Scientist: The target is an HPt domain-containing protein from Bacteroidia: MTQGKKITDLSYLKEMSGNDNNIIGEMIDIFLEQIPEFEEEISSSFETQNWQELGAIAHKAKSSVRTMGMENSGDCLEQIEQFSKGNLKFELQLKKEKGIEFSPQDEKNWKNVKNETINDIELKHIPELVEEFLKQCPIAKTELEETLGQL

The starting design is a 68-residue minibinder: PSSLRRDLAELSAKLDPLTILAALIAMRDHGIDPDDAEEFAEKFGIDPEEFREALEILREIREERRRR

A model of the two together, with the target as the first chain:
Amino acid sequence: MTQGKKITDLSYLKEMSGNDNNIIGEMIDIFLEQIPEFEEEISSSFETQNWQELGAIAHKAKSSVRTMGMENSGDCLEQIEQFSKGNLKFELQLKKEKGIEFSPQDEKNWKNVKNETINDIELKHIPELVEEFLKQCPIAKTELEETLGQL
Amino acid sequence: PSSLRRDLAELSAKLDPLTILAALIAMRDHGIDPDDAEEFAEKFGIDPEEFREALEILREIREERRRR
């Protein structure tokens, strides 16, 4: 009975919806459809060092997991997002120092990251954070499918 | 079969989940037409354009479900 060591917590959705199972179920359905996208895009963007894409998907996934009460997943994704923005800023600073002209996409990215701080401490742990998030996805999926069956 | 999964992917791709949640609540409580979105979005502190888009997509999803 103490299977209360869940990584999902629907208290926020229950409070905001007034315990409306239709709304709660719709939000869970949306999240379940997003999980494969999060898994694939985070893995791929990290593996190819595409910091713009990794930052974007980590930011999106962070919002989604926090809506499902997955605080540890959200903390992992927040660190992944900050790491991505820091590396993107570094790459853009290198272009400027080398006199390489910004593309329109570079200009957009620069506006997004120019005020970010590059944090060296997170570099050592980012592969572990990605792995931890990817482990949590199937666990969350199982928990939420069970919840849908009880609504 | 191009149905709910495709529409959910569109919502997910374009919109913040809190915006989607707010839109679902607004539709339940007020039956909000996308034309009313600006006033409601301002009240909840949500970008009016995102809120309007969420309402439009959710209405299409519900109309598609009703036709089935």
């Amino acid at each position: 009975m103490t299977q209360g060591k869940k990584i999902t917590d629907l208290s926020y959705l229950k409070e905001m919806s007034g315990n409306d199972n239709n709304i709660i179920g719709e939000m869970i359905d949306i999240f379940l459809e997003q999980i494969p996208e999060f898994e694939e895009e985070i893995s791929s963007s990290f593996e190819t060092q595409n910091w713009q894409e990794l930052g974007a998907i980590a930011h999106k996934a962070k919002s989604s997991v926090r809506t499902m009460g997955m605080e540890n997943s959200g903390d992992c994704l927040e660190q992944i997002e900050q790491f991505s923005k820091g590396n993107l800023k570094f790459e853009l600073q290198l272009k400027k120092e080398k006199g390489i002209e910004f593309s329109p996409q570079d200009e957009k990215n620069w506006k997004n990251v120019k005020n970010e701080t590059i944090n060296d401490i997170e570099l050592k742990h980012i592969p572990e954070l990605v792995e931890e998030f990817l482990k949590q996805c199937p666990i969350a999926k199982t928990e939420l499918e069970e919840t849908l069956g009880q609504l | 079969p191009s149905s709910l999964r495709r529409d959910l992917a569109e919502l997910s791709a374009k919109l913040d989940p809190l915006t989607i949640l707010a839109a679902l609540i607004a539709m339940r409580d007020h039956g909000i037409d996308p034309d009313d979105a600006e006033e409601f979005a301002e009240k909840f502190g949500i970008d009016p354009e995102e809120f309007r888009e969420a309402l439009e997509i959710l209405r299409e999803i519900r109309e598609e479900r009703r036709r089935r």

How does it sit?

Colleague: The binder's second helix lays P17, L18, I20, L21, L24 and I25 against a site including target Y12, L13, M16, I23, M27 and S63. Its first helix meets target I30, E33 and K60, and its arginines pair with target D20, E26 and E33. All structures and outcomes here are predictions, with no measured affinities behind them.

Scientist: Does L8N with R28L impair binding?

Colleague: Yes, predicted binding is severely impaired, with no reliable placement on the target. The parent's L8 packs against target I30 and E33, while its R28 pairs with target D20 and hydrogen-bonds to the S17 backbone. Asparagine is less hydrophobic and leucine cannot make those bonds, so either edit could be responsible.

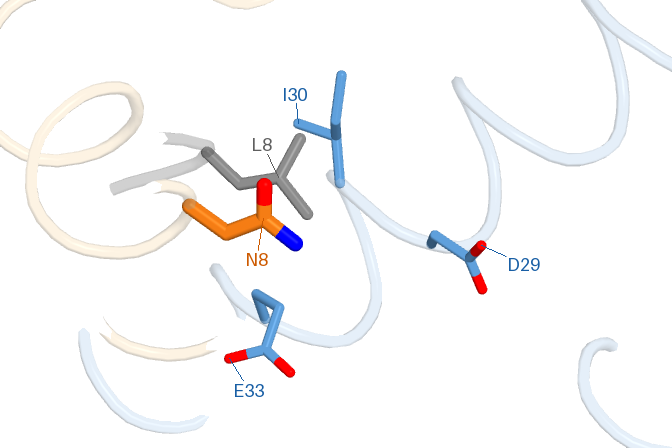
L8N near target D29, I30 and E33, with the old side chain gray, the new orange and the target blue. The close-ups each come from a single predicted structure, whose polar contacts are dashed; the discussion ignores those that don't recur across predictions.

Scientist: Does I25A increase binding, decrease it or leave it unchanged?

Colleague: Predicted binding decreases sharply, and the docking becomes uncertain. Binder I25, in the second helix, covers target M16; alanine is probably too short for that.

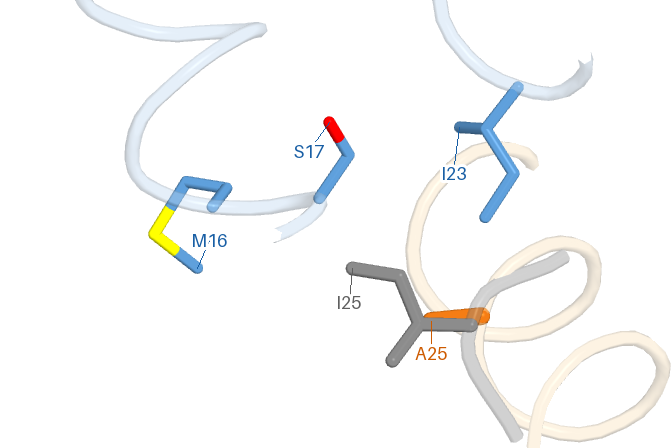
I25A laid onto the earlier design's pose, near target M16, S17 and I23.

Scientist: Does L18E favour binding or disfavour it?

Colleague: The prediction favours it, making this variant the parent. Leucine rests on target Y12, whereas glutamate only grazes target T67. Those contacts don't explain the gain.

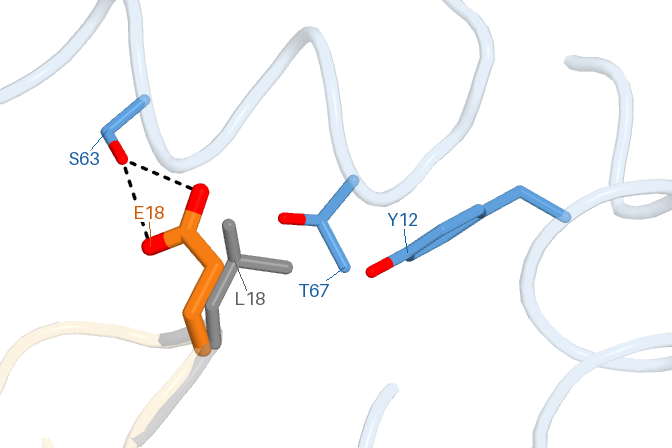
L18E near target Y12, S63 and T67.

Scientist: Is binding impaired by R28E?

Colleague: Yes, in the model. Packing on target I23 survives, but the bond to the target's S17 backbone goes. A salt bridge with target D20 becomes a meeting of negative charges, with binder D29 also close, so repulsion likely contributes.

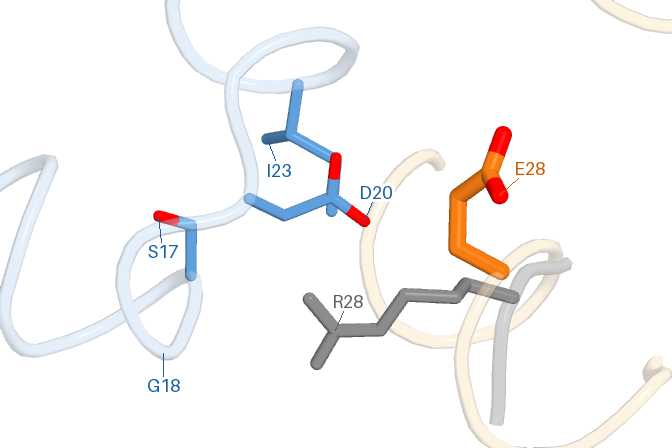
R28E near target S17, D20 and I23.

Scientist: How would you classify A13R with L21A?

Colleague: Decreased predicted binding. Binder position 13 trades a backbone hydrogen bond to target K60 for a salt bridge with E37. Position 21 keeps target M16 and M27 but loses Y12 and L13. Reduced hydrophobic coverage is a plausible cause, though neither edit is isolated.

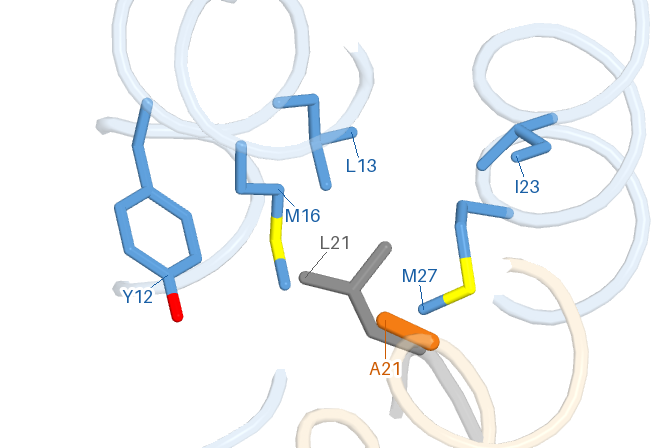
L21A near target Y12, L13, M16 and M27.

Scientist: Is E18P favourable or unfavourable?

Colleague: Neither, the model suggests, so E18 stays. Proline, often tolerated at a helix's start, brushes target S63 as well as T67. The glutamate's charge seems dispensable.

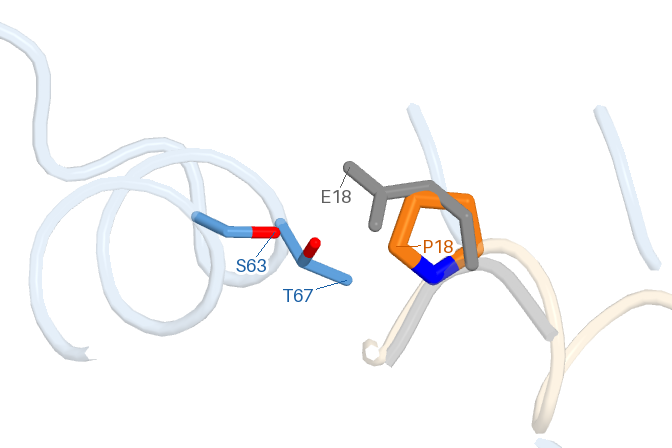
E18P near target S63 and T67.

Scientist: Does R65L weaken binding?

Colleague: No, predicted binding is left intact, and the parent stands. This fourth-helix position loses its salt bridge with target E26 and makes no lasting contact, while binder P17 picks up target T67. That bridge appears expendable.

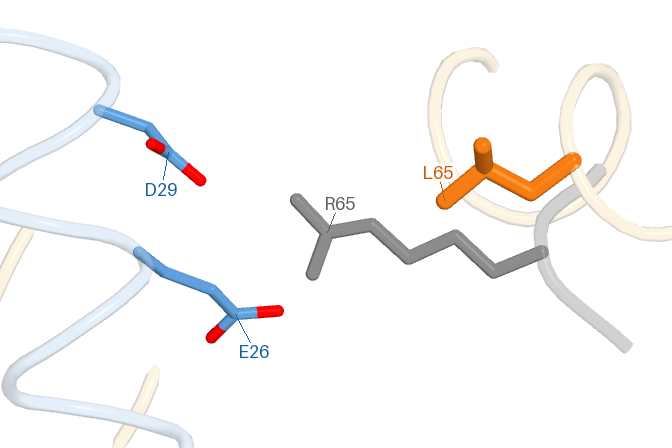
R65L near target E26 and D29.

Scientist: Which way does binding go with A13W and L24H?

Colleague: Down, by prediction. The tryptophan keeps the backbone bond to target K60 and adds packing on E37. The histidine retains target I23 and hydrogen-bonds to E26, but lets go of M27. The additions may not repay that loss, or the tryptophan may itself be costly.

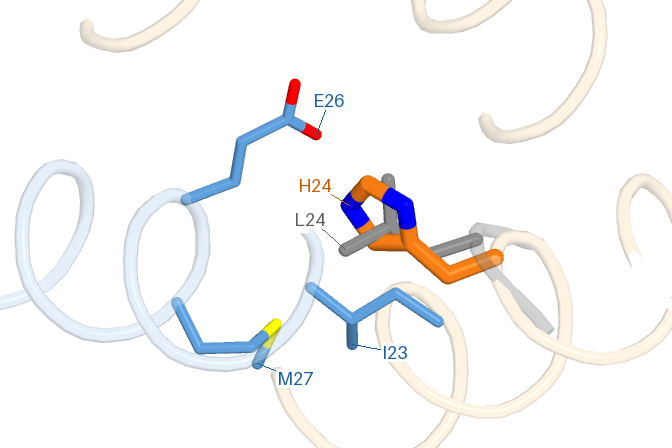
L24H near target I23, E26 and M27.

Scientist: Do L8I and L24I together favour binding?

Colleague: They disfavour it in the model. Binder position 8 goes from skimming target I30 to packing on I30 and E33, while position 24 loses target M27. Isoleucine branches closer to the backbone than leucine, which may suit either helical site less well.

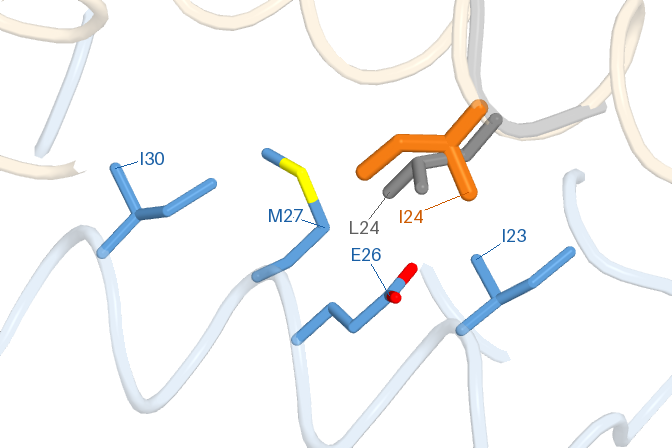
L24I near target I23, E26, M27 and I30.

Scientist: Does I20M impair binding?

Colleague: No, predicted binding holds, and I20 stays. The binder's isoleucine packs against target M27; methionine lightly touches M27 and I30. Either hydrophobic side chain seems adequate.

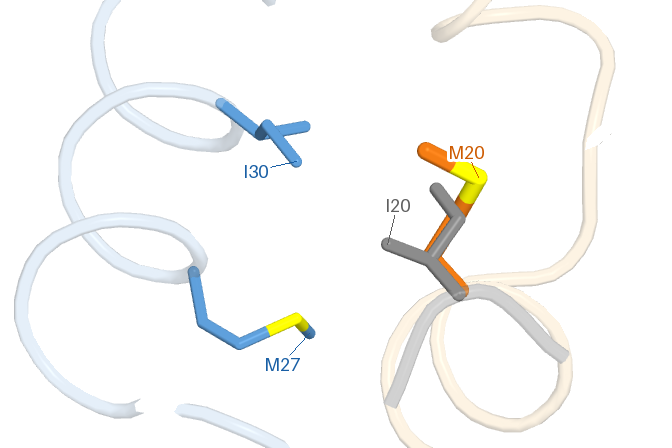
I20M near target M27 and I30.

Scientist: With E18Q, is binding increased, decreased or unchanged?

Colleague: Essentially unchanged in the prediction, so the parent remains. Where glutamate only grazes target T67, glutamine hydrogen-bonds to T67 and Y12 and packs on Y12. The new bonds may merely replace bonds to water.

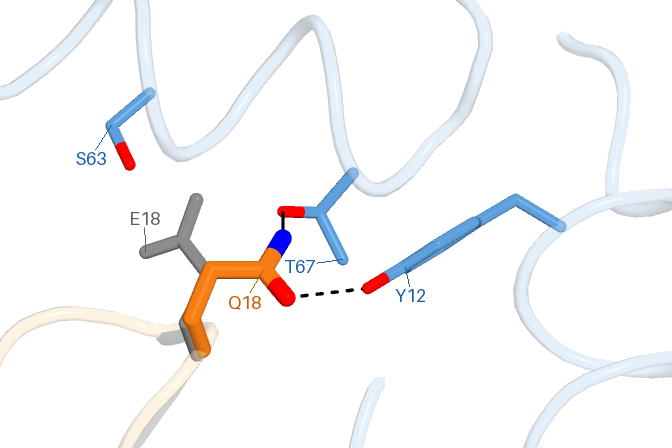
E18Q near target Y12, S63 and T67.

Scientist: Does L15Y with P17A help or hinder?

Colleague: It helps predicted binding, and both edits enter the parent. Binder loop position 15 has no persistent target contact either way. Position 17 keeps target S64, adds T67 and replaces packing on S63 with a backbone hydrogen bond, while binder D16 settles against S63. Alanine has the backbone NH that proline lacks, which may matter, but the tyrosine could contribute too.

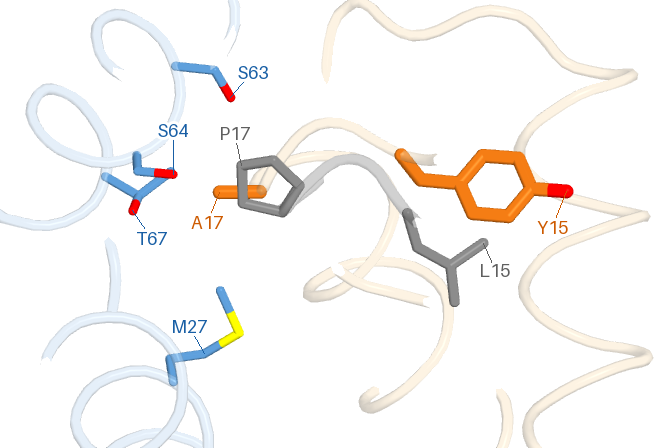
P17A and L15Y, with target M27, S63, S64 and T67.

Scientist: Do L21T and I25Q harm binding?

Colleague: Yes, greatly, in the prediction, leaving no dependable binding arrangement. The parent's L21 covers target Y12, L13 and M27, and its I25 covers M16 and S17. Polar replacements probably suit this largely hydrophobic patch badly.

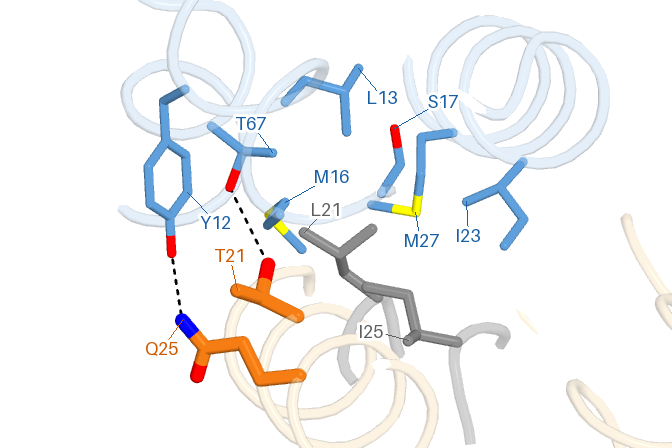
L21T and I25Q near target Y12, L13, M16, S17 and M27.

Scientist: How do you classify L24R with L55Y?

Colleague: Increased predicted binding; both are carried forward. Binder R24 keeps target I23 and gives up M27, but packs on E26 and forms a salt bridge with it, while binder I20 takes up M27. Arginine's hydrocarbon stem and charged tip plausibly suit this boundary. Position 55, in the fourth helix, makes no steady target contact before or after, though an indirect contribution is possible.

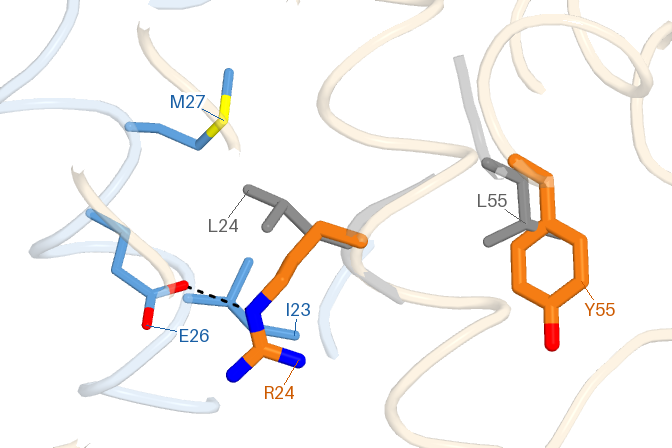
L24R and L55Y, with target I23, E26 and M27.

Scientist: Is K14R with D29V favoured or disfavoured?

Colleague: Disfavoured, computationally. Neither binder position holds onto the target, before or after. Yet binder A17 and E18 lose target T67, and E18 loses a hydrogen bond to target S63, suggesting an indirect shift.

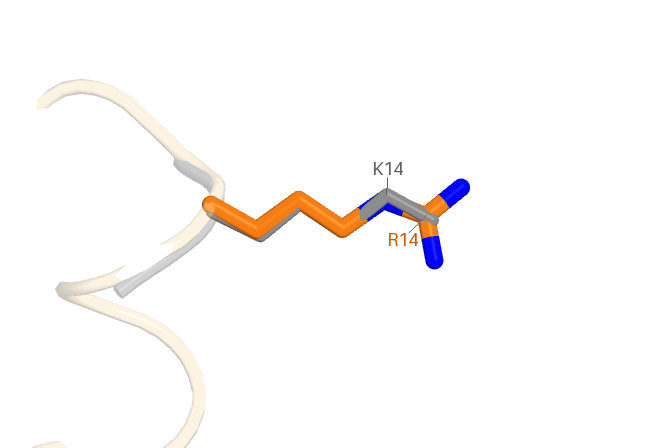
K14R, with no target residue close enough to draw.

Scientist: Does A9R with D29V impair binding?

Colleague: Yes, predicted binding is impaired. In the first helix, A9 skims target I30 and E33, whereas arginine packs on E33 and forms a salt bridge. Binder V29 makes no stable contact, and binder E18 again loses its bond to target S63. The shared D29V is a suspect, but unproven.

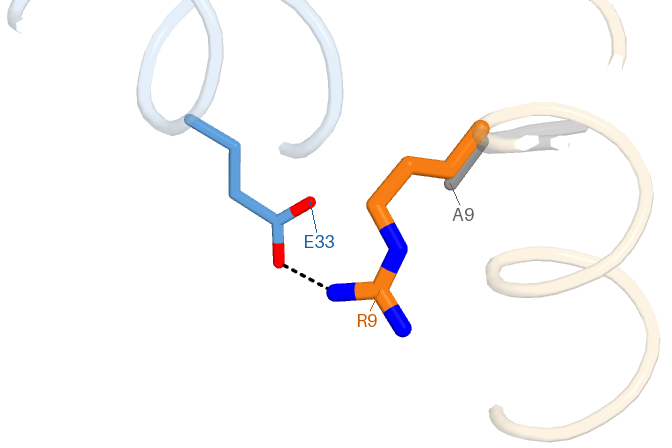
A9R near target E33.

Scientist: Does S12A raise or lower binding?

Colleague: Predicted binding is about unchanged, so S12 stays. Its hydrogen bond to target K60 uses the binder's backbone and survives with alanine, so the hydroxyl seems unnecessary.

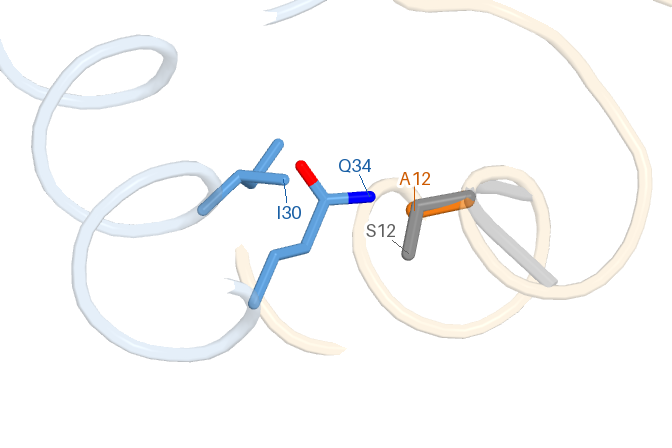
S12A near target I30 and Q34.

Scientist: Does I25V with D29V favour binding?

Colleague: The prediction disfavours it. Binder I25 packs on target M16, but the shorter valine only brushes M16, S17 and I23. Position 29 still lacks a steady contact. Looser packing may hurt, though D29V could also be responsible.

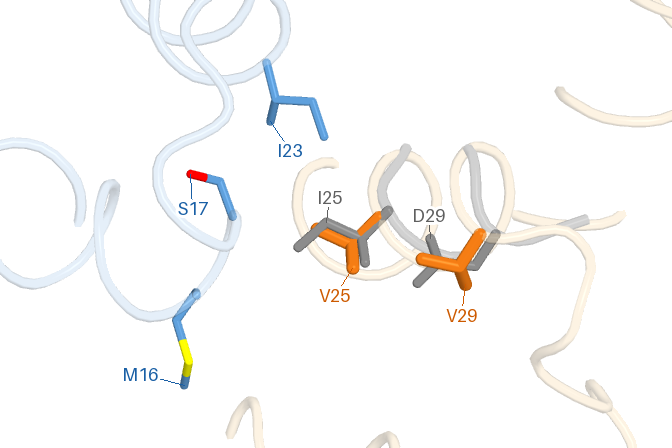
I25V and D29V, with target M16, S17 and I23.

Scientist: Which design is best overall?

Colleague: The parent carrying L15Y, P17A, L18E, L24R and L55Y, predicted to bind far better than the start, with a confidently modelled interface: PSSLRRDLAELSAKYDAETILAARIAMRDHGIDPDDAEEFAEKFGIDPEEFREAYEILREIREERRRR

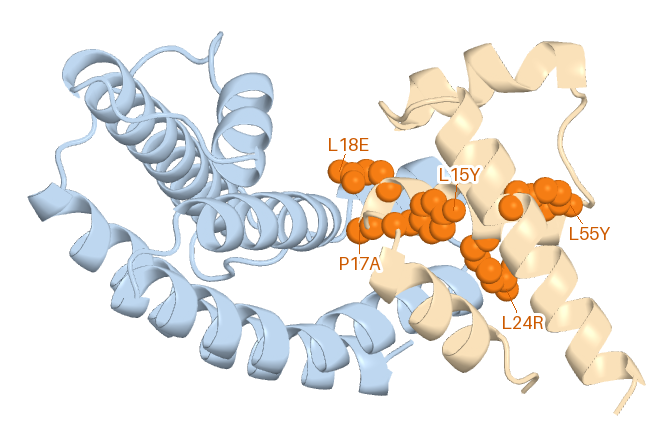
The final complex, with the target pale blue, the binder pale orange and side chains differing from the start as orange spheres.

Scientist: What does this target want from a binder?

Colleague: The predictions favour substantial hydrophobic side chains at binder positions 20, 21 and 25, covering target Y12, L13, M16 and M27, with binder K43 and F44 also against M16. Beside that patch, they favour R28 facing target D20 and, from a paired edit, R24 facing target E26.

Binder A17, also from a paired edit, brings its backbone to target S63, and position 18 does better with glutamate, glutamine or proline than leucine. In the first helix, L8 rests on target E26 and I30, R5 pairs with target D29, and either serine or alanine at position 12 offers its backbone to target K60.

The predictions argue against shrinking binder positions 21 and 25 or making them polar, and against an acid facing target D20. Every variant with D29V also fares worse, though that edit never appears alone. An extra hydrogen bond or salt bridge does not guarantee better predicted binding.